Sequence changes in a nanobody against a DUF960 domain-containing protein

The starting design was a 124-residue nanobody (VHH) that sat with its CDR2 and CDR3 loops against a DUF960 domain-containing protein from Eubacteriales. All structures and outcomes here were computed, and none was measured experimentally.

Target sequence: MKKIERYMTRGIQADVPMEIQLFLWELQTGIRKSNKEIDYLQVYDLIIEEGQQKIRHTSEEPEYEKEYVIQVEEPMTAKIYIIEDDYGDKLVETMLLAEEY

Starting binder: QVQLVESGGGLVQAGDSLRLACAASGISVSSYAIGWFRQAPGKEREYIARIHSKIDLAYYADSVKGRYTISRDNAKNTAYLQMNSLKPEDTANYYCAAGPRRRHGPGEEAYDYWGQGTQVTVSS

Folding the sequences together gives this model.
Amino acid sequence: MKKIERYMTRGIQADVPMEIQLFLWELQTGIRKSNKEIDYLQVYDLIIEEGQQKIRHTSEEPEYEKEYVIQVEEPMTAKIYIIEDDYGDKLVETMLLAEEY
Amino acid sequence: QVQLVESGGGLVQAGDSLRLACAASGISVSSYAIGWFRQAPGKEREYIARIHSKIDLAYYADSVKGRYTISRDNAKNTAYLQMNSLKPEDTANYYCAAGPRRRHGPGEEAYDYWGQGTQVTVSS
């Protein structure tokens, strides 16, 4: 089983509240546990609806789409990626703002 | 059955441009992730570019970002690597590789098919 290392960019650290960061990592962990292989590109669209945080999680292969509505102290609007890089001996997952890609 | 054939390499001077082509048979370039690697003498193979199969998104290594552009022509079943502002350190054997669309990264085992390589030599 390959080791997985997780990193976040400066943009995520500066702009994304910790509650949201942790929720996205939980979603990433969940889809990986539910699937033998997942798409390297996981897309999280964050929008504010009626004071709540809506998150739309999508990927292409396998095709996946699920929406979540959660209550957080600081709802925000963003497009966030978690990108997997396969180094052969390890996998690296990086959370970043789409604008940083 | 599956073949990837690189072409377009050659000897050029620093500052010149080259366009590499990766002609595929036995698979459709639109159905695979197509990536480019290069290997300089005495060094390990370096993952330098990859085109996303369905969206207008491409990966480039920092060493080539801003100078190289990956593209594909589905009608010709061919992927291209446009290399601009070439430097002597770009001298390498360049390989195209094809793998499942869901995979990304420098690990070579993520790619099922490889070309034979085309040599690019950049003199100062």

Numbering runs sequentially along each chain, without an antibody scheme. In CDR2, R50 and H52 lay against target Y40, H52 and K54 against target E60, and L57 against target Y101. In CDR3, R101 and R102 formed salt bridges with target E61 and E37, respectively, while H104, P106 and G107 met the target's D85–Y87 stretch. Each trial changed the best binder so far, called the parent, and was compared with it.

Trial 1. H52->T, in CDR2, had a strongly negative predicted effect. Histidine had rested against target Y40 and E60; with the smaller threonine, no reliable binding arrangement emerged. The ring may have supplied packing that this loop needed. The start remained the parent.

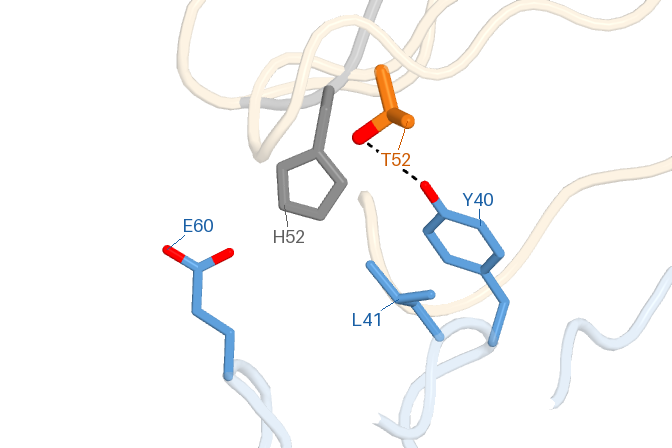
H52->T near target Y40, L41 and E60, with the old side chain gray, the new one orange and target residues blue. These views use one predicted model apiece and draw its polar contacts as dashes; some don't hold up in repeat predictions, and the text doesn't count them.

Trial 2. H52->T and K54->R in CDR2, together with R102->G in CDR3, increased predicted affinity. The binder shifted, and T52 hydrogen-bonded to target Y40. Where lysine had only packed against target E60, R54 formed salt bridges with both D39 and E60. G102 gave up arginine's contacts with target E37–D39 but kept the backbone hydrogen bond to Y40. Binder R50 moved from target Y40 to D85, and binder S53 and I55 gained contacts. Threonine's value evidently depended on the accompanying changes, whose separate contributions were unknown. All three were carried forward.

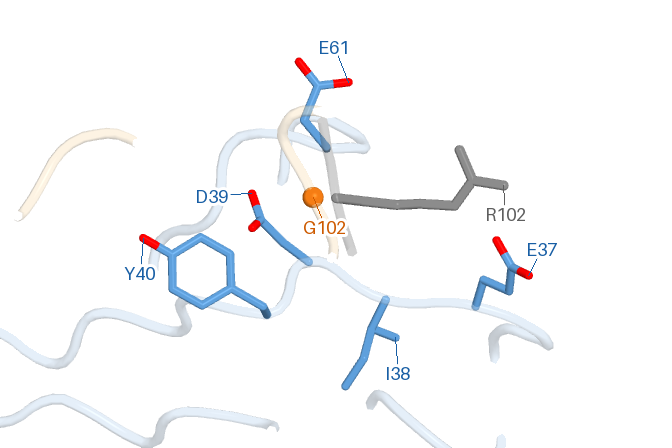
R102->G beside target E37, I38, D39, Y40 and E61.

Trial 3. With P106->N in CDR3, predicted affinity decreased. Both residues packed against target Y87, and binder Y59 gained contact with target D85, but binder H104 lost its backbone hydrogen bond to target D86. Proline's rigidity may have held the loop in position for that bond. P106 was kept.

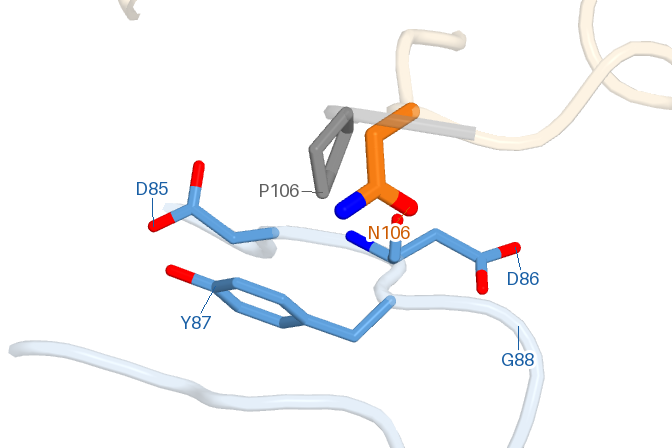
P106->N with target D85, D86, Y87 and G88.

Trial 4. Y59->W in CDR2 lowered predicted affinity sharply. Tyrosine had only grazed target I83 and D85, and the tryptophan variant could not be placed with confidence. The larger ring perhaps did not fit at this edge of the interface. The parent stood.

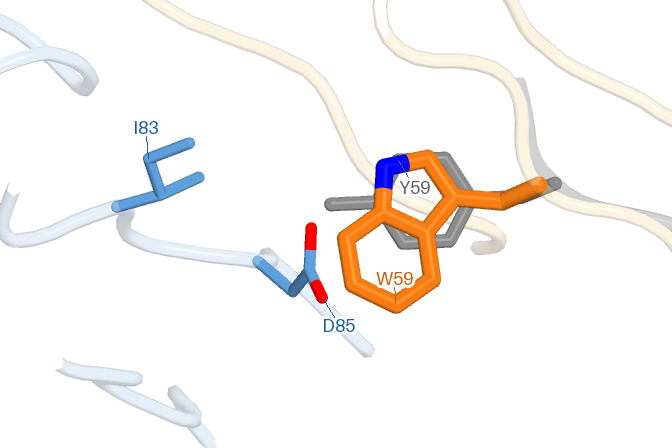
Y59->W near target I83 and D85.

Trial 5. For R50->N in CDR2, the predicted effect was negative. Short, neutral asparagine could not replace arginine's salt bridge to target D85, the likely cause. Binder T52 also lost its hydrogen bond to target Y40, although binder G107 regained a backbone bond to target D86. R50 stayed.

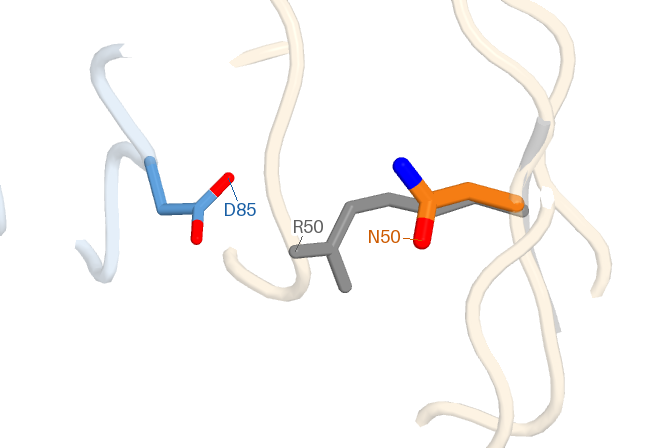
R50->N opposite target D85.

Trial 6. L57->V and A58->S in CDR2, with R103->K in CDR3, decreased predicted affinity. Leucine had reached target I83 and Y101, whereas the shorter valine reached only Y101. Position 58 made no lasting contact either way, and position 103 remained marginal. The hydrogen bond from binder T52 to target Y40 also disappeared. Reduced hydrophobic packing was a plausible but unisolated cause, and the set was dropped.

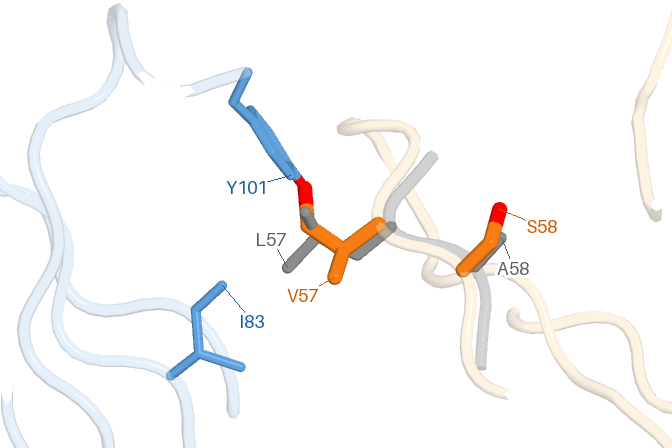
L57->V and A58->S with target I83 and Y101.

Trial 7. S53->M and L57->W in CDR2 were combined with R101->F in CDR3, and the predicted effect was strongly negative. No dependable complex resulted. In the parent, S53 had made a hydrogen bond involving backbone with target Y40, L57 had packed on target I83 and Y101, and R101 had paired with target E60 and E61. Added bulk, lost charge or both could have been responsible. None was retained.

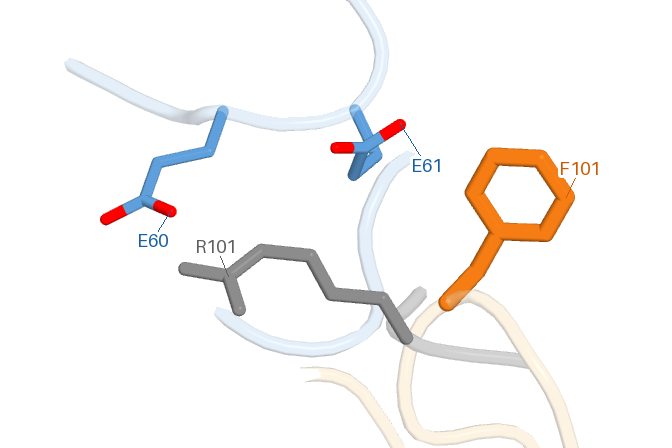
R101->F near target E60 and E61, with the variant laid onto the parent's pose.

Trial 8. Predicted affinity fell with Y59->V in CDR2. Valine lost tyrosine's light contact with target I83 and D85, and binder E109 came close to the like-charged target D86. With both a larger and a smaller residue faring worse, tyrosine appeared to suit this space, and it was kept.

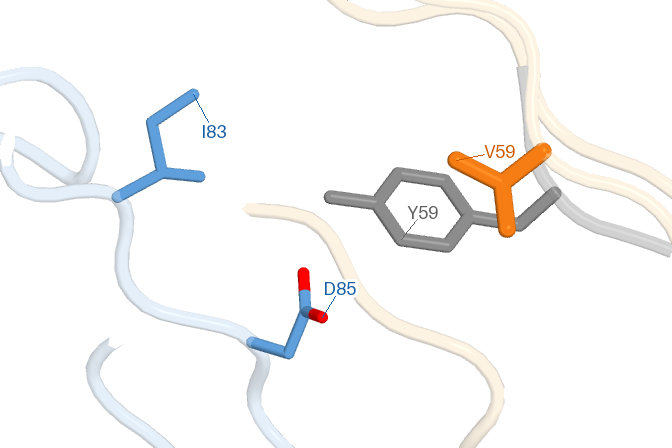
Y59->V near target I83 and D85.

Trial 9. I55->K in CDR2, with G102->D and E109->D in CDR3, had a negative predicted effect. The binder adopted a different pose. Isoleucine's packing on target L41 and Y81 gave way to lysine contacts with target E37 and E61. D102 engaged target K79 and Y81 in place of glycine's backbone bond to Y40, and D109 lost glutamate's faint contact with target Y87 and G88. The new salt bridges apparently did not repay the loss of the old arrangement, so the parent was unchanged.

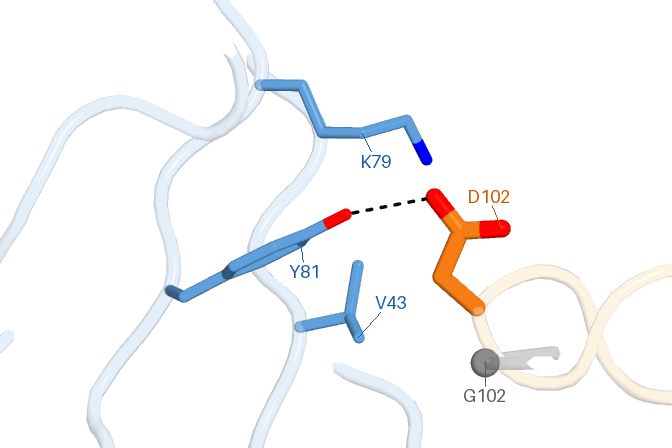
G102->D with target V43, K79 and Y81, the old binder laid onto the new pose.

Trial 10. H104->N in CDR3 raised predicted affinity. Asparagine preserved the packing on target Y40 and the hydrogen bonds to the backbone of target E84 and D86, while giving up histidine's packing on D85. No new contact explained the gain, though the compact amide may have fitted more easily. This variant became the parent.

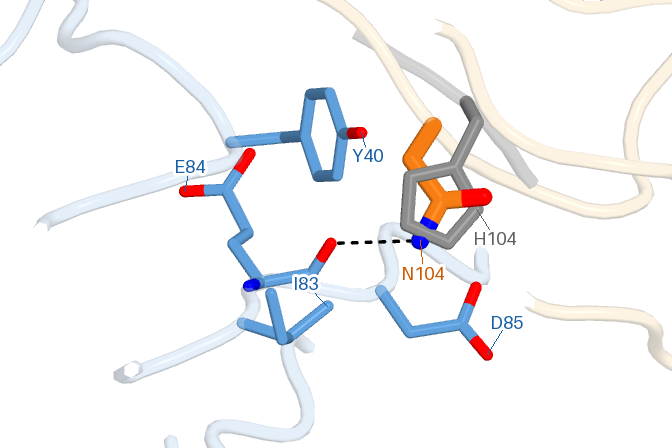
H104->N among target Y40, I83, E84 and D85.

Trial 11. After I55->W in CDR2, predicted affinity decreased steeply. Isoleucine had sat against target L41 and Y81, and tryptophan yielded no credible placement. Since both are hydrophobic, size or shape was the likelier problem. I55 was retained.

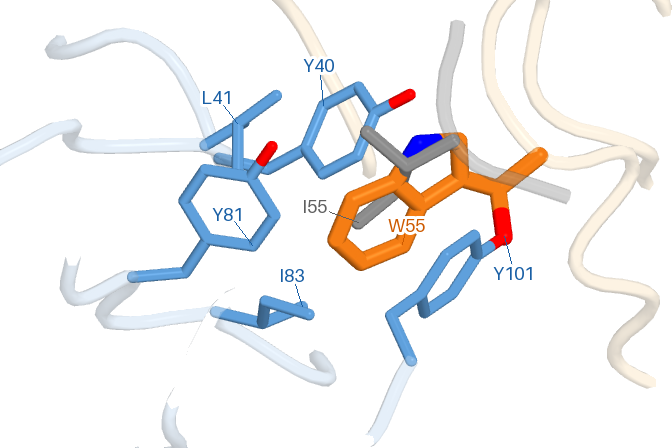
I55->W with target Y40, L41, Y81, I83 and Y101.

Trial 12. S53->E in CDR2, with G102->L and P106->A in CDR3, gave a large negative predicted effect. The binder's position became uncertain. S53 and G102 had both hydrogen-bonded to target Y40, and P106 had leaned on target Y87. Negative charge near an acidic surface, crowding at 102 and a looser loop were all possible causes. The set was discarded.

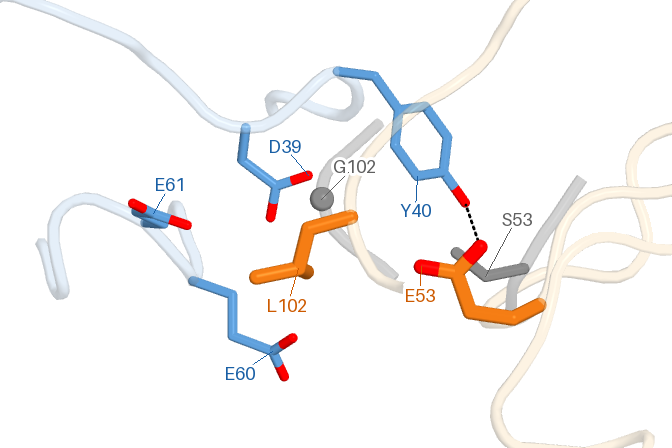
G102->L and S53->E near target D39, Y40, E60 and E61.

Trial 13. S53->T in CDR2 left predicted affinity essentially unchanged. Threonine kept serine's hydrogen bond with target Y40, suggesting room for an extra methyl group but no benefit from it. The parent kept serine.

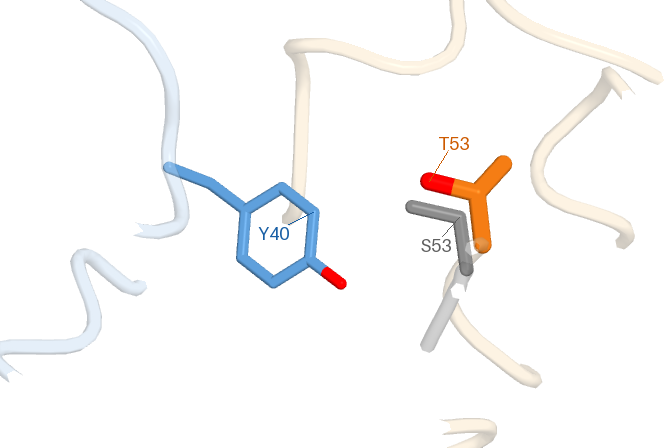
S53->T beside target Y40.

Trial 14. The predicted effect of G107->S in CDR3 was positive. Glycine had made no persistent contact, whereas serine packed against target Y87. Binder N104 also gained a hydrogen bond to target D85, and binder E109 a salt bridge to target K2. The small side chain may have both added contact and steadied the loop. S107 was carried forward.

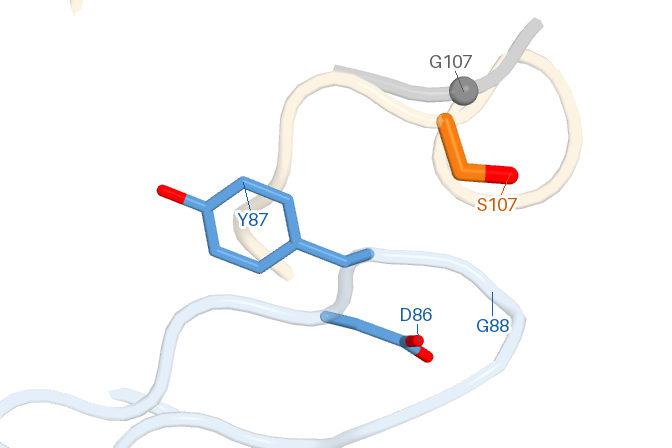
G107->S with target D86, Y87 and G88.

Trial 15. G99->A, P100->S and A110->L, all in CDR3, increased predicted affinity. Positions 99 and 100 stayed off the target, while leucine reached target D86, which alanine had not. Binder R103 gained salt bridges to target E84 and D86. Against this, binder R54 lost contact with target L41, and the salt bridges from binder R101 to target E60 and binder E109 to target K2 were lost. The loop may have settled better against the acidic strand, but no single change could be credited. All three entered the parent.

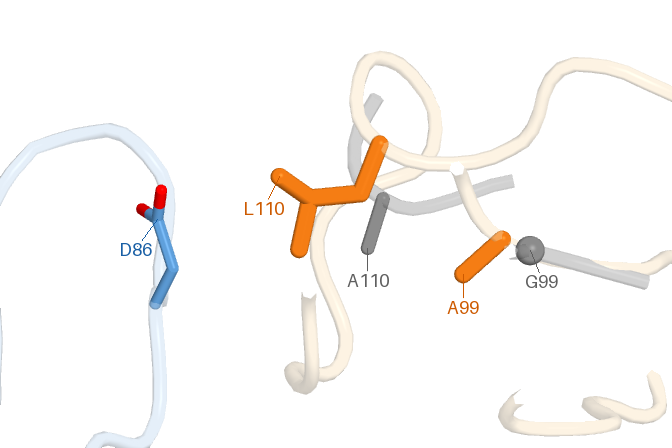
A110->L and G99->A with target D86.

Trial 16. S28->T in CDR1, A58->K in CDR2 and E109->S in CDR3 had a roughly neutral predicted effect. None of these positions held a steady target contact before or after, which probably explained the result, although binder R54 regained packing on target L41. The changes were not adopted.

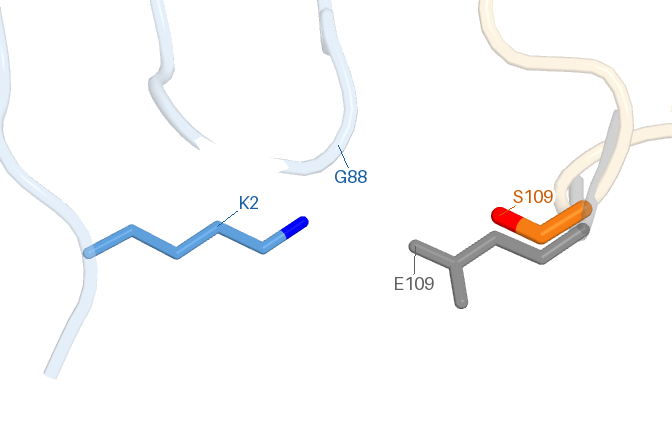
E109->S with target K2 and G88.

The best design came from trial 15 and carried H52->T, K54->R, G99->A, P100->S, R102->G, H104->N, G107->S and A110->L. Its modelled interface was confident, and its predicted affinity was far above that of the start.

Final binder: QVQLVESGGGLVQAGDSLRLACAASGISVSSYAIGWFRQAPGKEREYIARITSRIDLAYYADSVKGRYTISRDNAKNTAYLQMNSLKPEDTANYYCAAASRGRNGPSEELYDYWGQGTQVTVSS

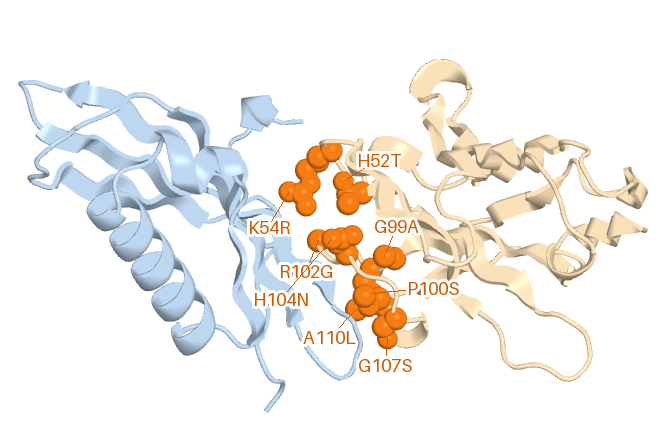
The final complex, with the target pale blue, the binder pale orange and side chains that differ from the start as orange spheres.

For this target, the predictions favored small residues around its Y40: binder T52, S53 (or threonine), G102 and N104, with T52 helpful only in combination. They favored arginines facing the acidic surface: R50 at target D85, R54 at D39 and E60, R101 at E61, and R103 at E84 and D86. Of these, only R50 was tested alone. Medium aliphatic side chains suited the hydrophobic patch, with binder I55 on target L41 and Y81 and binder L57 on target I83 and Y101. Binder Y59 at target D85, P106 and S107 at target Y87, and L110 at target D86 completed the interface. The predictions argued against tryptophan at binder 55 or 59, valine at 59, and asparagine at 50 or 106. Less certainly, since these came in groups, they also disfavored bulky or acidic residues at 53 and 102 and departures from leucine at 57.